User: The target is a flavodoxin-like domain-containing protein: MATALIVVESYFGNTRLIAEAVAAGMIEGGVDTQVVDVSQAPSALPADLDLLVLGAPTHNRGLPTAVSRTKAREQAGSGEASPGIGEWLATTAIPASTDAAAFDTVISKGWLSGSAAKAIAKALQRHQGRRTSSVRSFVVTASKGPLADGEKTDAHSWGRELAASANGR
The starting antibody Fv, with VH and VL each numbered sequentially, is: VH: QVQLVQSGAEVKKPGASVKVSCKASGYKYRRVSFHWVRQAPGQGLEWMGYIYFLSGDTKYNEKFKGKATMTSDTSASTAYMELSSLRSDDTAVYYCARGEEPIFSGLEYWGQGTTVTVSS VL: DIVMTQSPSTLSASVGDRVTITCKASQSISDDLAWYQQKPGKAPKLLISDADLLRSGVPSRFSGSGSGTEFTLTISSLQPDDFATYFCQQFYSLPFTFGQGTKLEIK

Folding the sequences together gives this model.
């Protein structure tokens, strides 16, 4: 049975809801999948991990930064600083046999809106020499949510697609 | 898998109008924008604008405001561009194109082009 | 409008050569730049997105680099199929302007 880990950064719960829907689709597709918040993500990945999925909300056209996280935590009523997906990825080696996928939550999918998932894909290629096998964006209606209609269903379907790809290896 | 198929070549007289269609097929997400790009004979590429397919929202290159009108028909999976008050210097190949989701800086999918010839 | 200036306008080269095409922006565009290949009578083909992201199905002899105002497209060992016209396009601000093109010809 193929194994997967979803590492997610989330401040208002919407990106976490997407991660959980993706995981449900992957599990339905026969892939043993665990979702972890980036603050609790392992510092070393198992050598036999088949798929790593990275998720983050889009802040200022890209990945959250220390500044944007501080603002998000203030709006969410949380005060604890912690590293995000960008920092975790910079310090975590991905096994050569592990495929990677990325997703984000965005308020809009405009040409000038940017994407945290795109930033993750760039980081994987530039710093680890790895192409991302699948990248997706999911729409929130506002910064605190909720998710736009149908986004959880689409995330579940994407999870089934990821599982099919992982099992076909 | 994604295909963009454009309407056929058109020959028009000055002052007429033309409407070029771009029909999309494939299993990619429908939350995309369609760009229009022109290429005059022997010349480079010129970006004309884009339309968000589902909302119909448009952004035009100022050079083509009043000349080009972009629309979409979501039930037909088709984007349109109408050129009005045609002049001989509107003679060009007109391409539709779209990017991927999420949006990377680049137009991944292109139609085959529609040649519009304006002559008296 | 952001002006994209390519150099050279025409480049003559032989099979096996390493070639470099440059695109210069009139202001910083971060890494919001695409490279295209166009053959006569055909639509452009996306080679590189975001300055250096090689697109699926594009041969690894193609590479892009740069950020800010200067960008390069490199073909490490020129093949017969690579004789074409190359364009850059910026996606930093509207309108999304193209460079004027570089025609790569067989020597």
């Amino acid at each position: 049975m193929a194994t997967a880990l979803i590492v997610v950064e989330s401040y208002f719960g919407n990106t976490r809801l997407i991660a959980e829907a993706v995981a449900a689709g992957m599990i339905e597709g026969g892939v043993d999948t665990q979702v972890v918040d980036v603050s609790q993500a392992p510092s070393a990945l198992p050598a036999d991990l088949d798929l790593l999925v990275l998720g983050a909300p889009t802040h200022n056209r890209g990945l959250p930064t220390a500044v944007s996280r501080t603002k998000a935590r203030e709006q969410a009523g949380s005060g604890e600083a912690s590293p995000g997906i960008g920092e975790w990825l910079a310090t975590t080696a991905i096994p050569a046999s592990t495929d990677a996928a990325a997703f984000d939550t965005v308020i809009s999918k405009g040409w000038l809106s940017g994407s945290a998932a795109k930033a993750i894909a760039k980081a994987l290629q530039r710093h680890q020499g790895r192409r991302t096998s699948s990248v997706r964006s999911f729409v929130v209606t506002a910064s605190k949510g909720p998710l736009a209609d149908g986004e959880k269903t689409d995330a579940h379907s994407w999870g089934r697609e990821l599982a099919a790809s992982a099992n076909g290896r | 898998q994604v295909q963009l198929v454009q309407s056929g070549a058109e020959v028009k007289k000055p002052g007429a109008s033309v409407k070029v269609s771009c029909k999309a097929s494939g299993y990619k997400y429908r939350r995309v924008s369609f760009h229009w790009v022109r290429q005059a004979p022997g010349q480079g590429l010129e970006w004309m604008g884009y339309i968000y397919f589902l909302s119909g929202d448009t952004k035009y290159n100022e050079k083509f405001k009043g000349k080009a009108t972009m629309t979409s028909d979501t039930s037909a999976s088709t984007a349109y561009m109408e050129l009005s008050s045609l002049r001989s210097d509107d003679t060009a190949v007109y391409y539709c194109a779209r990017g991927e989701e999420p949006i990377f800086s680049g137009l991944e999918y292109w139609g085959q082009g529609t040649t519009v010839t304006v002559s008296s | 409008d952001i002006v994209m200036t390519q150099s050279p306008s025409t480049l003559s080269a032989s099979v096996g050569d390493r070639v470099t095409i440059t695109c210069k922006a009139s202001q910083s565009i971060s890494d919001d730049l695409a490279w295209y290949q166009q053959k006569p009578g055909k639509a452009p083909k996306l080679l590189i997105s975001d300055a250096d992201l090689l697109r699926s199905g594009v041969p690894s002899r193609f590479s892009g680099s740069g950020s800010g105002t200067e960008f390069t497209l490199t073909i490490s060992s020129l093949q017969p199929d690579d004789f074409a016209t190359y364009f850059c396009q910026q996606f930093y601000s509207l309108p999304f302007t193209f460079g004027q093109g570089t025609k790569l010809e067989i020597k």

Expert: Every structure and outcome here reflects a computed view of the interface rather than a laboratory measurement.

User: Rate VH G106→W with VL F96→L as a modification to binding.

Expert: Very harmful, the prediction says. In the starting template, VH G106 grazes target W111, while VL F96 rests against W111 and L112. The variant has no reliable pose, so neither substitution can be singled out.

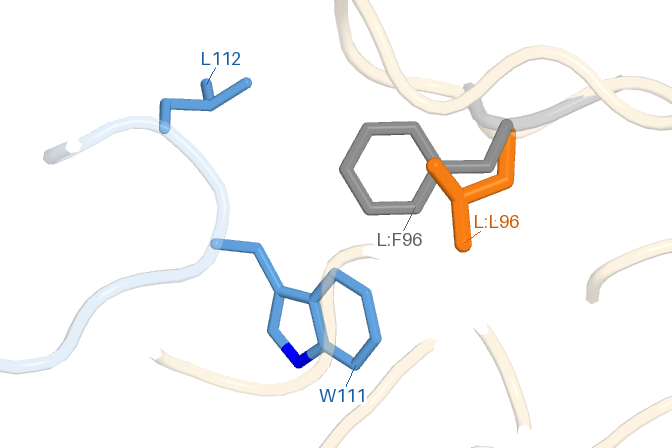
VL F96→L, overlaid on the template's pose near target W111 and L112, with the old side chain gray, the new orange and target residues blue. Here and below, any dashes link polar atoms that lie close in one sampled model; the description keeps to bonds found in a majority of the models.

User: Is VH Y29→H with VL F96→Y an upgrade?

Expert: No, a large predicted downgrade. VH Y29 lies against target R136 and hydrogen-bonds to it, and VL F96 meets target W111 and L112. Both replacements are more polar rings, which may suit these partners poorly, but no dependable pose shows how.

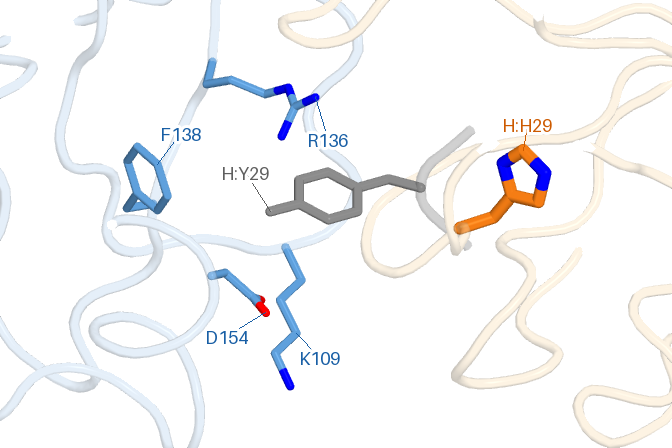
VH Y29→H with target K109, R136, F138 and D154.

User: Does the antibody bind better with VH Y50→F and G106→Y?

Expert: No, it is predicted to bind much worse, and its placement is uncertain. Both positions border target W111 in the template. Adding a whole ring at VH 106 seems more disruptive than removing a hydroxyl at VH 50, though this pairing cannot separate them.

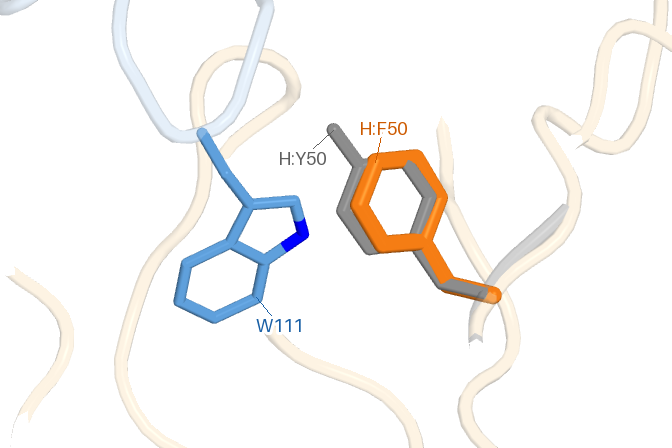
VH Y50→F, overlaid on the template's pose beside target W111.

User: How do VH G106→V and VL D52→Q rate?

Expert: Very harmful, most likely. VL D52 has a backbone hydrogen bond with target Q125 and a salt bridge to R126, which neutral glutamine cannot form. No trustworthy pose emerges. Every variant enlarging VH G106 fares badly, suggesting tight space or a loop shape needing glycine, although each carries a second substitution.

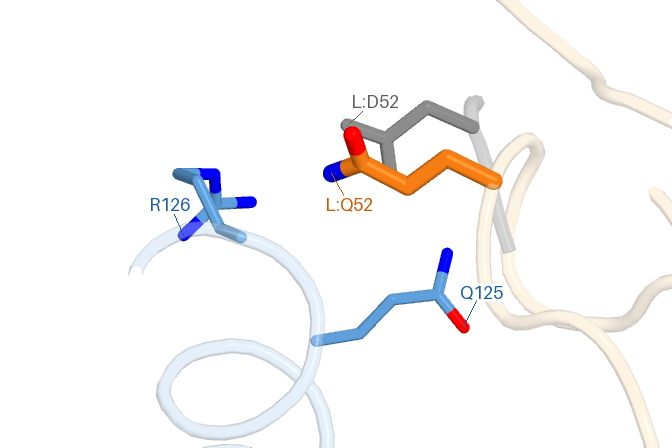
VL D52→Q with target Q125 and R126.

User: Is VH I103→K with VL D32→K an upgrade?

Expert: Yes, a predicted upgrade, and it becomes the template. In CDR-H3, isoleucine lies against target G110 and W111. Lysine keeps the W111 contact, hydrogen-bonds to the K109 backbone and reaches K118 through its own backbone. VL 32, previously peripheral, now presses on target L112, though its charge sits near K118. These gains apparently outweigh losing the hydrogen bonds from VH S33 and H35 to target W111, and VH E101's salt bridge to target K109.

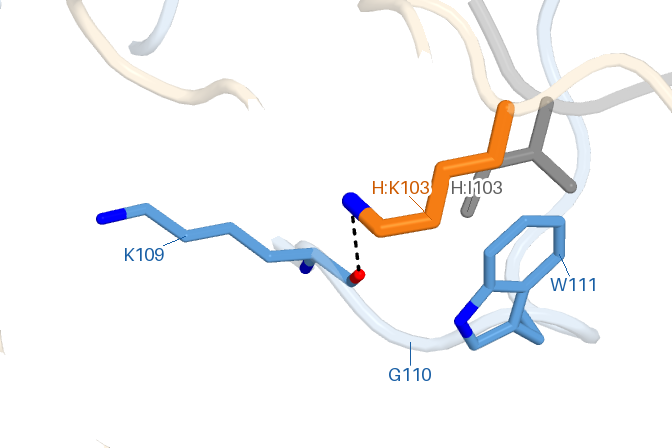
VH I103→K with target K109, G110 and W111.

User: Is binding better with VH Y27→H and VL L54→F?

Expert: No, it is modelled as about the same, so the template stays. VH 27 trades packing against target R136 for hydrogen bonds to R136 and E161. VL 54 keeps its contacts and adds packing against target Q125, which VL L53 loses. The exchanges may simply cancel.

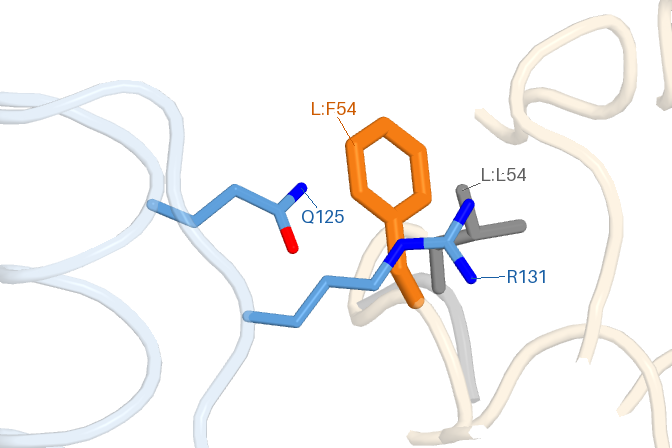
VL L54→F with target Q125 and R131.

User: Rate VH G99→N together with E101→N.

Expert: Beneficial, most likely, and both are carried forward. VH E101 only skims target V135, R136 and S137, whereas asparagine's neutral amide hydrogen-bonds to S137. VH 99 has no steady target contact before or after. The pose shifts: VH K103 gains target V106 and the S108 and G110 backbones, while VH H35 and Y50 ease off target W111. Either substitution could drive this.

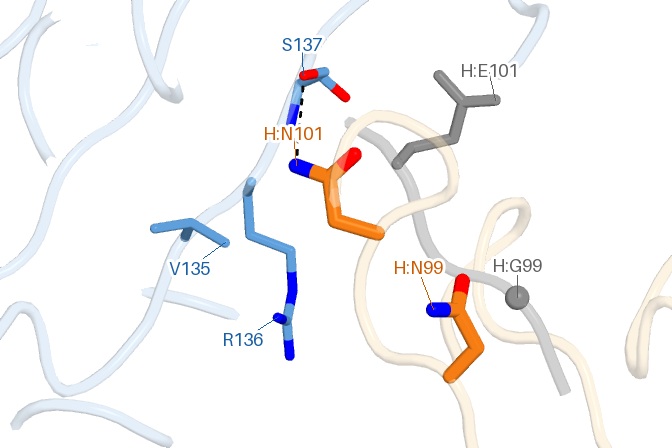
VH E101→N and G99→N with target V135, R136 and S137.

User: Is VH K103→R with VL R55→Q an upgrade?

Expert: No, a steep downgrade in the prediction. VH K103 hydrogen-bonds to target S113 and the backbones of S108, G110 and G114. Arginine loses both glycine bonds, and VL Y92 and L94 lose their hold on target W111. VL 55 keeps its backbone bond to target R131. Lysine's compact tip probably fits this target loop better.

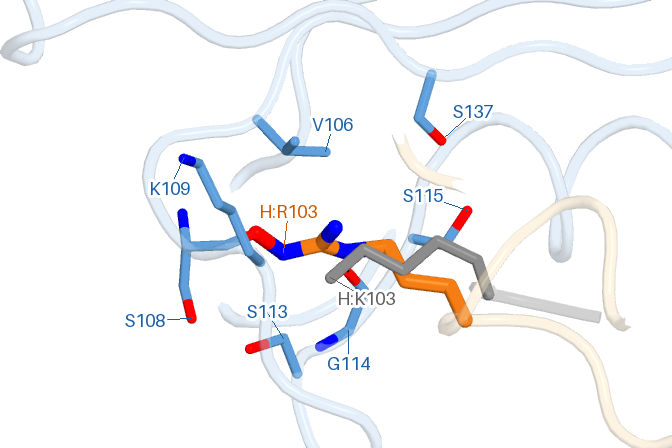
VH K103→R with target V106, S108, K109, S113, G114 and S115.

User: Does the antibody bind better with VH Y29→W and R31→L?

Expert: No, far worse binding is expected. In CDR-H1, Y29 leans on target R136, and R31 forms salt bridges with target E151 and D154. Leucine cannot pair with those acids, and tryptophan may crowd its neighbours, but without a credible pose both explanations remain inferences.

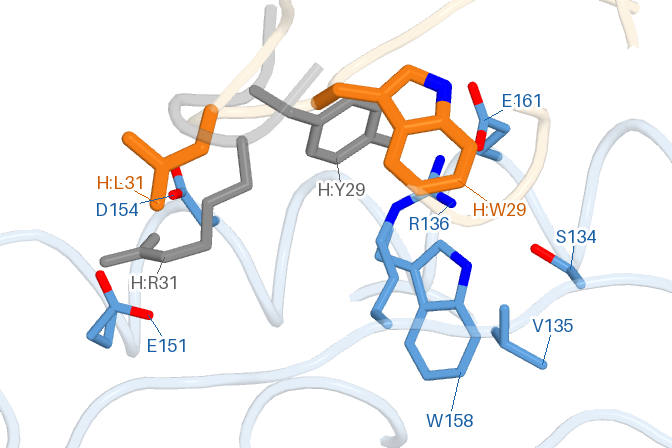
VH R31→L and Y29→W, overlaid on the template's pose near target R136, E151, D154, W158 and E161.

User: How do VH K103→S and F104→Y rate?

Expert: Strongly harmful, by the prediction. Serine replaces lysine's network with a hydrogen bond to target S115, and is presumably too short to span the loop. At VH 104, tyrosine keeps target K118 and V135 but loses A117 and A121, a nonpolar patch that may not welcome a hydroxyl.

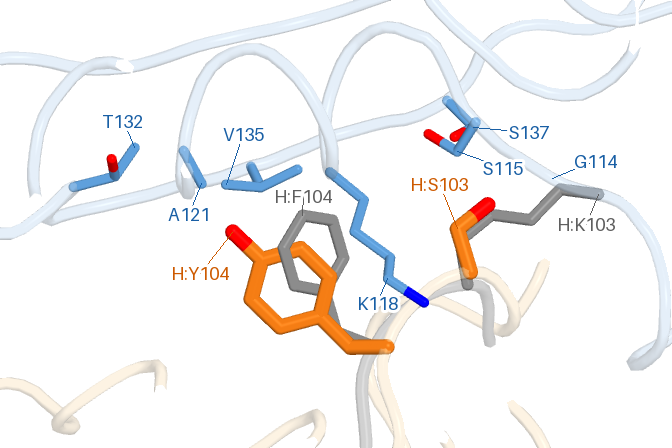
VH K103→S and F104→Y with target G114, S115, K118, A121 and V135.

User: Is VH K28→I with Y50→F an upgrade?

Expert: Yes, a computed upgrade, making this the template. VH F50 settles against target W111, which tyrosine only brushes, plausibly because the less polar ring suits the indole. VH 28 has no stable target contact either way, but nearby Y27 and R30 gain hydrogen bonds to target D154 as VH R31 loses its salt bridge there. The credit cannot be divided.

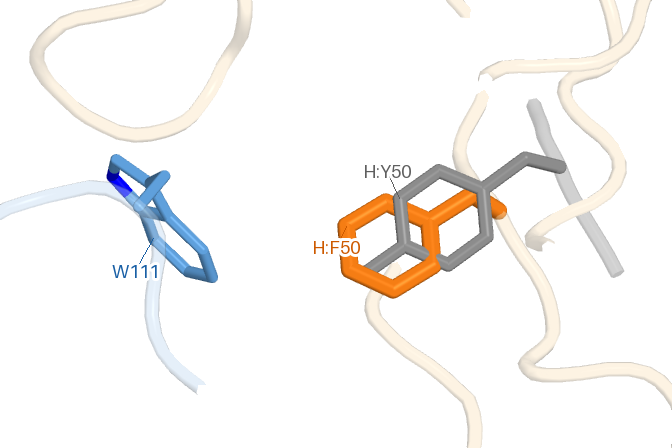
VH Y50→F beside target W111.

User: Is binding better with VH Y29→I and F104→W?

Expert: No, it is predicted to be much worse. VH Y29 now lies across target R136, D154, S157 and W158 and hydrogen-bonds to E161. Isoleucine, lacking the ring and hydroxyl, retains only R136 and D154. Tryptophan at VH 104 loses target A117, and VH F50 slips off target W111. Contacts gained elsewhere apparently fail to compensate.

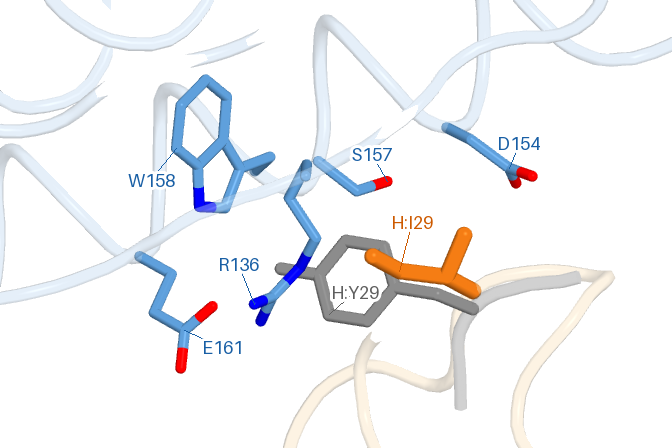
VH Y29→I with target R136, D154, S157, W158 and E161.

User: Rate VH N101→E together with P102→G.

Expert: Very harmful, most likely. Glutamate gives up asparagine's hydrogen bond to target S137. VH 102 hardly meets the target as either residue, so proline may matter by stiffening CDR-H3. VH F50 and VL Y92 also lose contacts with target W111.

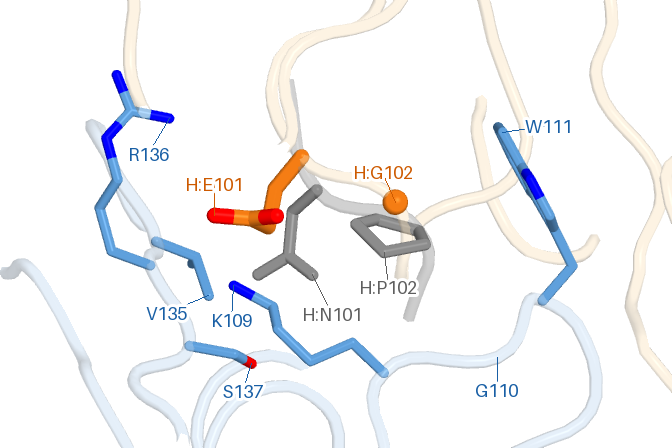
VH N101→E and P102→G with target K109, G110, W111, V135, R136 and S137.

User: Is VL D50→P with F91→Y an upgrade?

Expert: No, a severe predicted downgrade, with no reliable pose. VL D50 forms a salt bridge with target K118 and a backbone hydrogen bond with K122. Proline removes the charge and constrains the backbone, perhaps disrupting both. VL F91 only grazes target W111, but its substitution could contribute too.

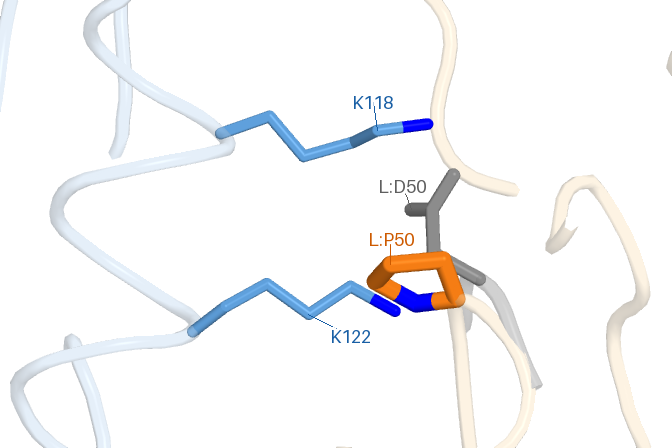
VL D50→P, overlaid on the template's pose near target K118 and K122.

User: Which design is best overall, and what does this target want?

Expert: The best carries VH K28→I, Y50→F, G99→N, E101→N and I103→K, plus VL D32→K. It has a confidently modelled interface and is predicted to bind far better than the start: VH: QVQLVQSGAEVKKPGASVKVSCKASGYIYRRVSFHWVRQAPGQGLEWMGFIYFLSGDTKYNEKFKGKATMTSDTSASTAYMELSSLRSDDTAVYYCARNENPKFSGLEYWGQGTTVTVSS VL: DIVMTQSPSTLSASVGDRVTITCKASQSISDKLAWYQQKPGKAPKLLISDADLLRSGVPSRFSGSGSGTEFTLTISSLQPDDFATYFCQQFYSLPFTFGQGTKLEIK

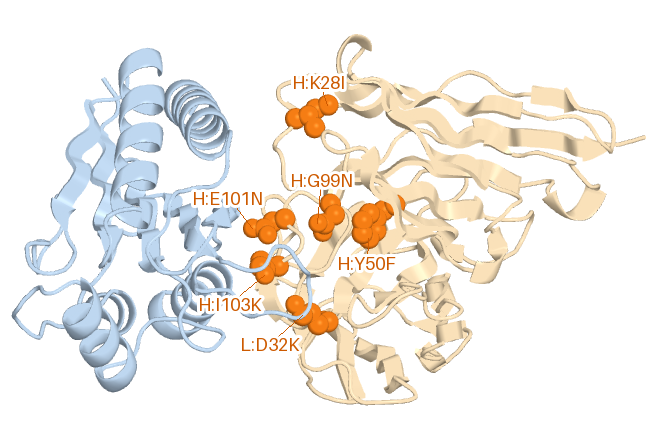
The whole final complex, with the target pale blue, the binder pale orange and side chains differing from the start as orange spheres.

In CDR-H3, the predictions favor lysine at VH 103 to hydrogen-bond within the target's S108–S115 loop, asparagine at VH 101 for target S137, and phenylalanine at VH 104 against target A117, K118, A121 and V135. They favor nonpolar side chains around target W111, supplied by VH F50, VL L94 and VL F96.

On one flank, VH Y27 and Y29 offer rings and hydrogen bonds to the target helix bearing D154 and E161, while VH R30 and R31 pair with target D154 and E151. On the other, acidic VL D31, D50 and D52 complement target K118 and K122.

The predictions argue against enlarging VH G106 or F104, replacing VH Y29, K103 or VL F96, altering the VH N101–P102 pair, or removing the charge at VH R31 or VL D50. Because the substitutions come in pairs, each single-position warning remains an inference.